# A minibinder for a bacterial TPM domain-containing protein

The target is a bacterial TPM domain-containing protein.

Target sequence: MAKDAFTEEEKKQIVNAIKEAEKNTSGEIQVHLENHCKEDVMDHAAHIFKTLKMHKTELRNGVLFYMAIKDHKFAILGDAGINNKVPEHFWDDIKEHMLSHFKNGDLTAGLSEGIKMAGEQLASHFPYQKDDENELPDEISFGKN

Starting minibinder: MEEEREFDSFKDAMDWLYSRYKGVVEAVQLPEENKYYVYILEDDGDYYVTIEKQDNGKYKLKIRKA

Predicted complex (target, then binder):
């Protein structure tokens, strides 16, 4: 089970990164973790995005971080409200930083730092407003494989 | 049921998608990749889209209902 690949402290670190990132931006961030992805990782991440109802936010501002832990596959998907407003190459430094950690086997650090970087960089384009609703859960979504 | 369109640039392909659909979800890609994954995820229908740079420098967009 993917939830057993992380200690409770590591899971808490990832959840805290999500909460911290969302503190400064109206963007809605979710993490989905599973062990295996036998299909195209991008197509599968899109299916997860839909299953988690991330397309239903009022501002179309969902961001999914997806990882197949044992297959070493990872994807980031951004909805129209995010990608329509960010500059080209916005995600490049974030993705490269995460991959650097993953190559060293530091999955928890890679996820946590990538999420925090995303929150900081999104804040300049999508600043948090006091009346913003948190439309998506902050808990990690785990696949059944 | 798959449709194809050809564009002179990636920007033209994306402009066409954004002009037709509200729910454009983009997969983050590294700059050197030549195949782009885009998903139309809307309440009334989903589409899977690829945009691929061809040898002639044009971009082929393929779209199919999910």
């Amino acid at each position: 089970m993917a939830k057993d690949a992380f200690t409770e402290e590591e899971k808490k670190q990832i959840v805290n990164a999500i909460k911290e990132a969302e503190k400064n931006t109206s963007g809605e961030i979710q993490v989905h973790l599973e062990n295996h992805c036998k299909e195209d990782v991008m197509d599968h991440a899109a299916h997860i995005f839909k299953t988690l109802k991330m397309h239903k936010t009022e501002l179309r501002n969902g961001v999914l971080f997806y990882m197949a832990i044992k297959d070493h596959k990872f994807a980031i998907l951004g909805d129209a409200g995010i990608n329509n407003k960010v500059p080209e190459h916005f995600w490049d430094d974030i993705k490269e930083h995460m991959l650097s950690h993953f190559k060293n086997g530091d999955l928890t650090a890679g996820l946590s730092e990538g999420i925090k970087m995303a929150g900081e960089q999104l804040a300049s384009h999508f600043p948090y407003q006091k009346d913003d609703e948190n439309e998506l859960p902050d808990e990690i979504s785990f696949g059944k494989n | 049921m798959e449709e194809e369109r050809e564009f002179d640039s990636f920007k033209d392909a994306m402009d066409w998608l954004y002009s037709r659909y509200k729910g454009v979800v983009e997969a983050v890609q590294l700059p050197e990749e030549n195949k782009y994954y885009v998903y139309i995820l809307e309440d009334d229908g989903d589409y899977y889209v690829t945009i691929e740079k061809q040898d002639n420098g044009k971009y082929k967009l393929k779209i199919r209902k999910a």

All structures here are computer models, and every effect on binding is predicted from them, not measured.

## The binder's second strand and its surroundings

Round 1 introduces E26R and E42D, which together are expected to enhance affinity greatly. In the binder's second strand, Arg26 keeps the backbone hydrogen bond to target Gly78, while its side chain shifts from target Asn83 to Trp91. Asp42 trades a backbone hydrogen bond to target Lys50 for a salt bridge with Arg60. Binder Leu30 also gains a backbone bond to target Phe74, so the credit cannot be divided. This design becomes the running best.

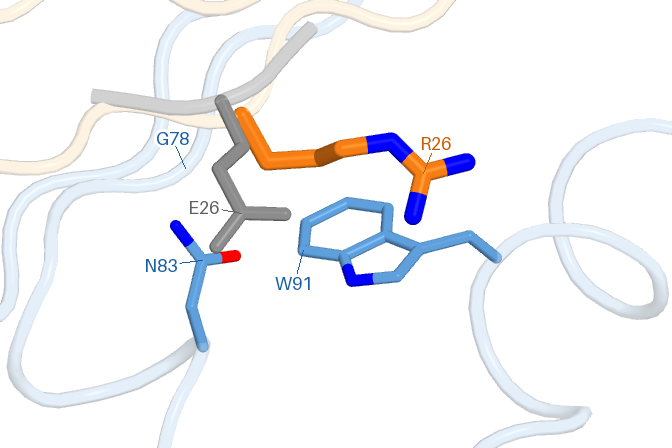
E26R beside target Gly78, Asn83 and Trp91, with the old side chain gray, the new one orange and target residues blue. Dashes in these pictures mark polar contacts in a single prediction; a bond that most other predictions lack is treated as absent in the text.

Round 2 tries A27F and L30E, and the predicted effect is strongly negative. Binder Phe27 reaches more of the target, including Val41 and Met42. In the following loop, however, Leu30 lay against target Phe74, Ala75, Ile76, Lys95, Met98 and Leu99, and glutamate retains only Phe74 and Leu99, without the backbone bond. A charge probably suits this greasy patch poorly. Neither replacement is kept.

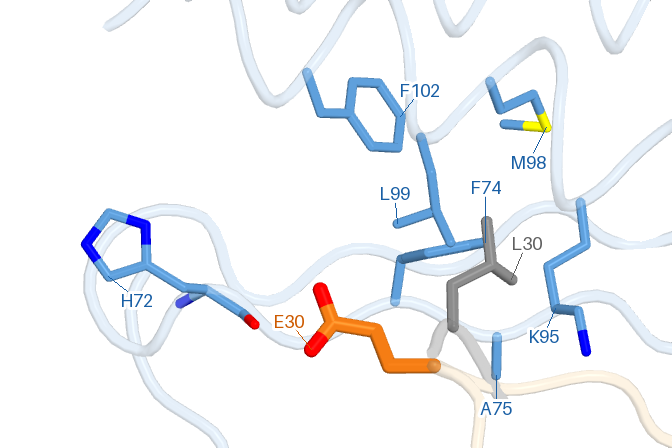
L30E among target Phe74, Lys95, Met98 and Leu99.

In round 3, V25Q with V28I is expected to hurt considerably. Binder Gln25 gains a hydrogen bond to target Asp79 but loses valine's contact with Phe49, while Ile28 keeps the same partners as before. The binder's Val24 loses its backbone bond to target Ala80, suggesting that the strand sits less well. The pair is dropped.

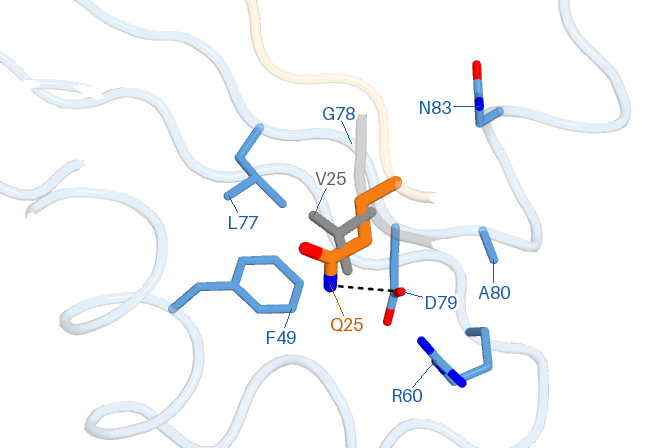
V25Q near target Phe49, Leu77 and Asp79.

Round 4 pairs V25R with L41N and is expected to reduce affinity sharply. Both original binder residues touched target Phe49, so losing two nonpolar neighbors may be costly. The model gives no reliable placement from which to read new contacts, and the running best stands.

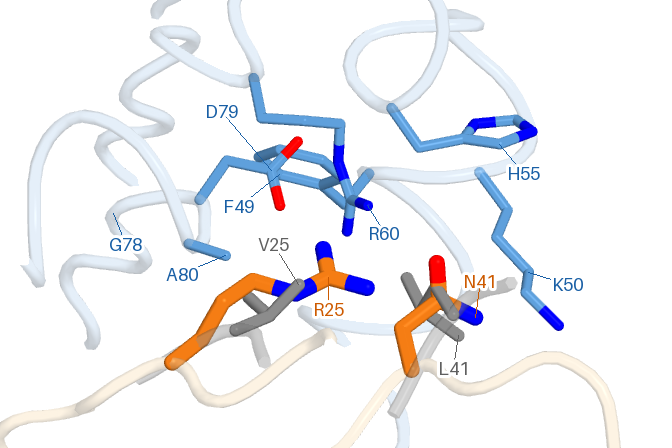
V25R and L41N with target Phe49, His55, Arg60 and Asp79.

For Q29Y and L30E in round 5, the predicted effect is large and negative. Binder Tyr29 leaves target Val41 and reaches Phe74 and Leu99. Glu30 gives up leucine's packing and backbone bond, forming a salt bridge with target Lys95 but approaching the like-charged Asp92. Both designs with Glu30 fare badly, which casts suspicion on it, and this one is also discarded.

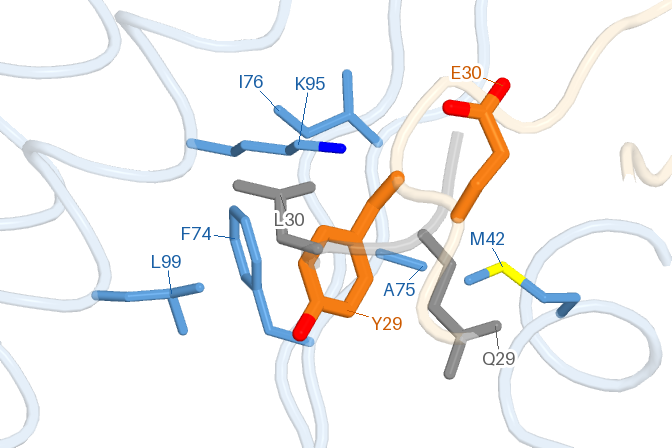
L30E and Q29Y near target Met42, Phe74, Lys95 and Leu99, with the old binder laid onto the new pose.

## The third strand and the helix

Round 6 brings V28A and L41Q, with little change expected in affinity. Binder Ala28 preserves the backbone bond to target Ile76 and still touches Trp91 and Lys95. On the third strand, Gln41 loses target Phe49 but meets Lys50 and hydrogen-bonds to the backbone of Ala46. Gains and losses may cancel, and the running best is unchanged.

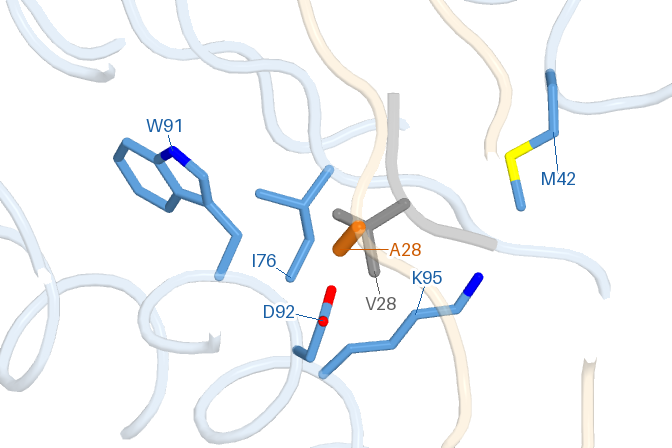
V28A beside target Ile76, Trp91 and Lys95.

Round 7 makes the replacements Y18K and L41F, which are expected to help. In the binder's helix, Tyr18 rested on target Asn84, which lysine only grazes. Phe41 retains leucine's contacts with target Phe49, His55 and Arg60 and adds Lys50. The broader ring plausibly covers this surface better, although its contribution is not isolated. Both replacements enter the running best.

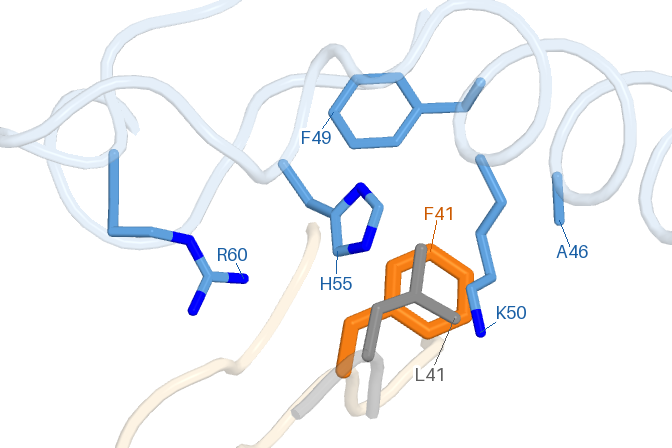
L41F with target Phe49, Lys50, His55 and Arg60.

## The loop after the second strand

Q29N and P31F, in round 8, are predicted to leave affinity about the same. The binder's shorter Asn29 keeps target Met42 but loses Val41. Phe31 adds target Phe74 to proline's contact with Leu99. This extra packing brings no evident net benefit, and the pair is not adopted.

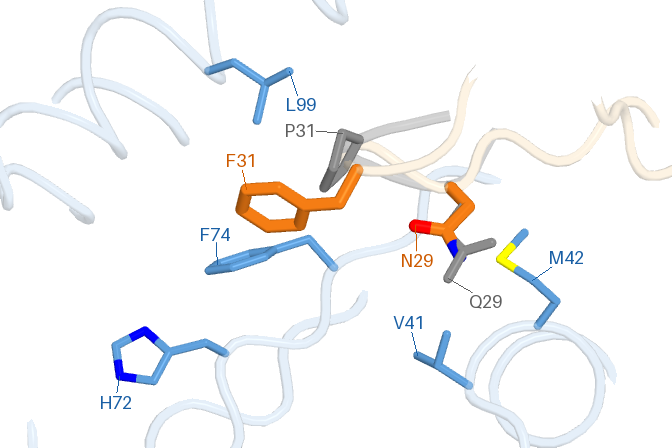
Q29N and P31F near target Val41, Met42, Phe74 and Leu99.

Round 9 combines Q29N with P31N, and the predicted effect is again neutral. Binder Asn29 behaves as before, while Asn31 exchanges packing on target Leu99 for hydrogen bonds to the backbone of His72 and Phe74. Position 31 thus seems to accept quite different chemistries. The running best stays.

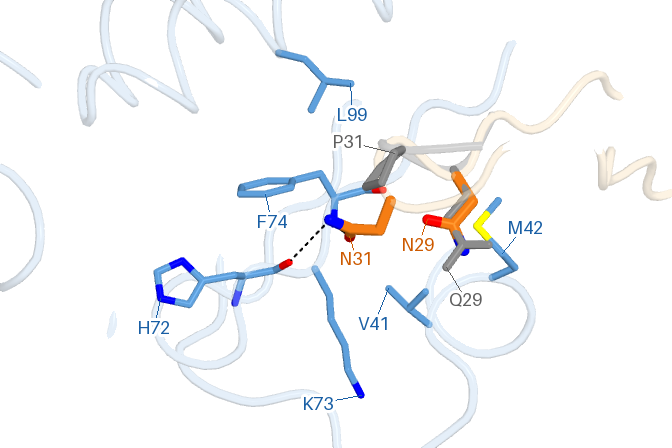
Q29N and P31N near target Met42, His72, Phe74 and Leu99.

## Along the strands and their flanks

In round 10, R26A with V28I is expected to reduce affinity substantially. Both binder positions keep their backbone bonds and target neighbors, and Ile28 even adds packing on target Ile76, so the contacts do not explain the drop. Ile28 has now appeared in two poor designs and may be too bulky, but losing arginine's long side chain could also matter. Neither is retained.

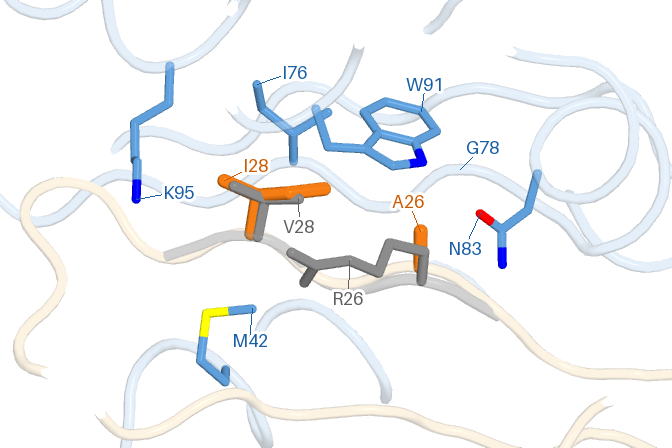
V28I and R26A with target Ile76, Gly78, Trp91 and Lys95.

Round 11 tests Q29R and Y39L, a combination expected to hurt. Binder Arg29 adds a salt bridge to target Asp40. Leu39 keeps target Ala46 and reaches Leu77, but forfeits tyrosine's packing and hydrogen bonds at Met42 and Asp43. Binder Leu30 also loses some packing. These losses apparently outweigh the new ion pair, and the design is set aside.

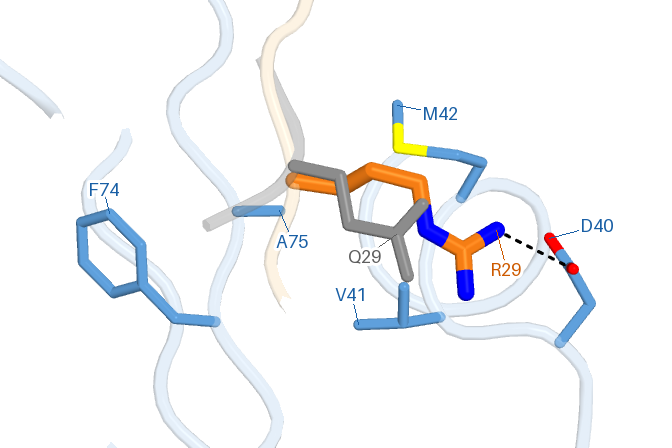
Q29R beside target Asp40, Val41 and Met42.

The predicted effect of K18R and V24G in round 12 is markedly negative. Binder Arg18 gains a hydrogen bond to target Asn84, but Gly24 loses valine's backbone bond to Asn83. Farther along, binder Leu30 comes away from target Phe74. Glycine's flexibility may loosen the whole strand. The running best remains.

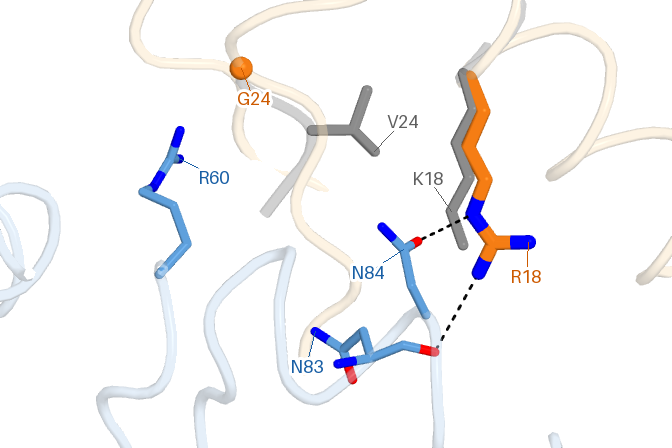
V24G and K18R near target Arg60, Asn83 and Asn84, with the old binder laid onto the new pose.

Round 13 applies E32D and F41Y and is expected to reduce affinity. In the binder's loop, the shorter Asp32 scarcely reaches target Lys95, losing the salt bridge while escaping the nearby charge of Asp92. Tyr41 has the same partners as phenylalanine. The lost bridge is one possible cause, though round 9 lost it without a net penalty, and the added hydroxyl could also be responsible. Both are rejected.

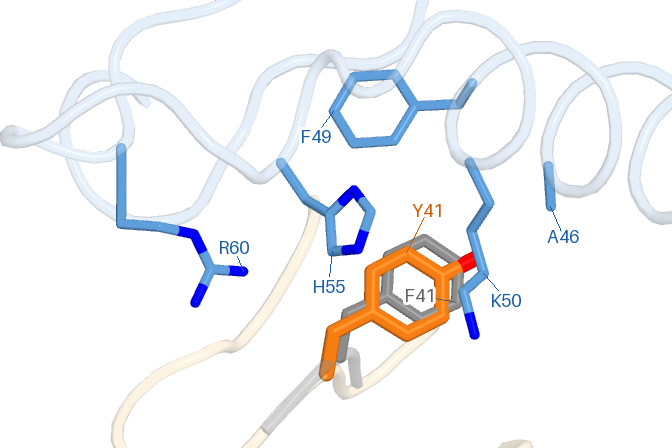
F41Y with target Phe49, Lys50, His55 and Arg60.

V25T and A27R, in round 14, are expected to hurt a great deal. Binder Thr25 keeps valine's contacts but brings a hydroxyl near the nonpolar target Leu77. Arg27 abandons Leu77 for a hydrogen bond to the backbone of target Val41, and binder Gln29 loses its packing. Either polarity or crowding could be responsible. The pair goes no further.

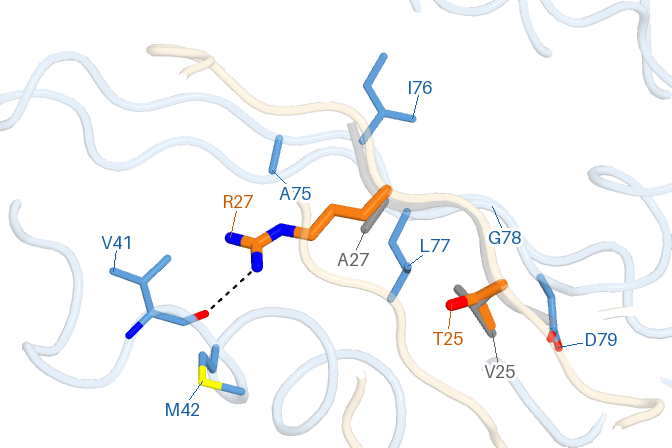
V25T and A27R near target Val41, Met42, Leu77 and Asp79.

Round 15 joins Q29N to L30V, and the predicted effect is negative. Binder Asn29 again touches only target Met42. Val30 loses target Ala75, Ile76 and Met98, along with the backbone bond to Phe74. Since Asn29 was tolerated in earlier pairs, valine's shorter reach is the likelier cause. The running best holds.

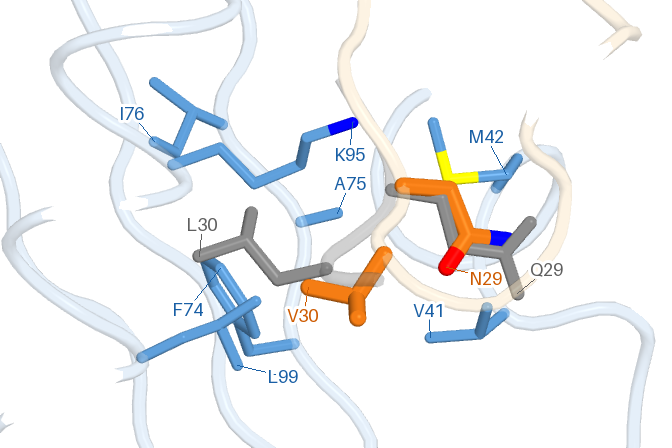
L30V and Q29N with target Met42, Phe74, Ile76 and Leu99.

In round 16, K11S and Y39F are expected to make little difference. Ser11, in the binder's helix, loses lysine's contact with target Glu88. Phe39 gives up the hydrogen bonds and the contact with target Asp43, but still lies against Met42 and Ala46. Set beside round 11, this suggests that the ring matters more than its hydroxyl. Neither replacement is carried forward.

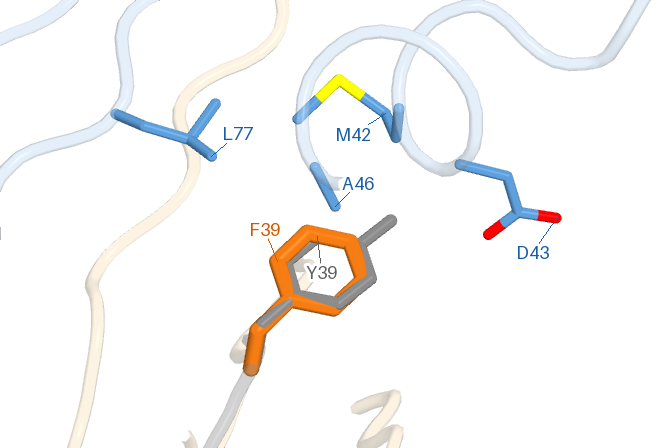
Y39F beside target Met42, Asp43 and Ala46.

## The interface as a whole

The best design overall comes from round 7 and carries Y18K, E26R, L41F and E42D. Its interface is modelled with confidence, and its predicted affinity is far above that of the starting design.

Final minibinder: MEEEREFDSFKDAMDWLKSRYKGVVRAVQLPEENKYYVYIFDDDGDYYVTIEKQDNGKYKLKIRKA

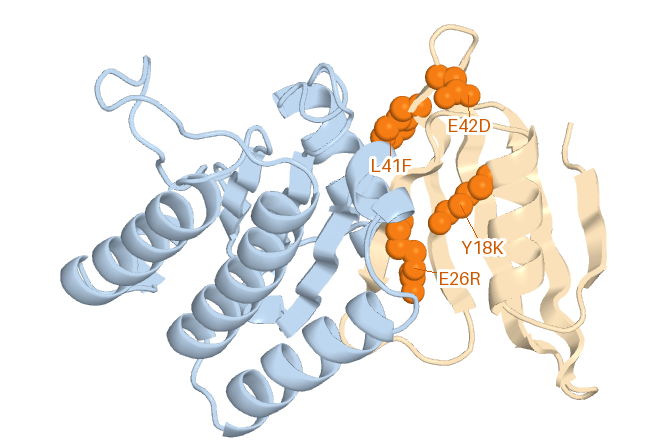
The final complex, with the target pale blue, the binder pale orange and side chains that differ from the start as orange spheres.

The predictions favor a binder whose residues 26, 28 and 30 pair through their backbones with target Gly78, Ile76 and Phe74. Although every replacement was tested in a pair, the pattern points to compact nonpolar residues at binder positions 25, 27 and 28, arginine at 26 against target Trp91, and leucine at 30 in the patch around target Phe74, Met98 and Leu99. On the binder's third strand, they favor an aromatic ring at 39 over target Met42 and Ala46, and phenylalanine at 41 against target Phe49, Lys50 and His55. Binder position 31 appears permissive.

They argue against glycine at binder position 24, polar residues at 25, large ones at 27, isoleucine at 28, and a charged or shortened side chain at 30. A new hydrogen bond or salt bridge is not expected to pay for disturbing the paired strand and its nonpolar packing.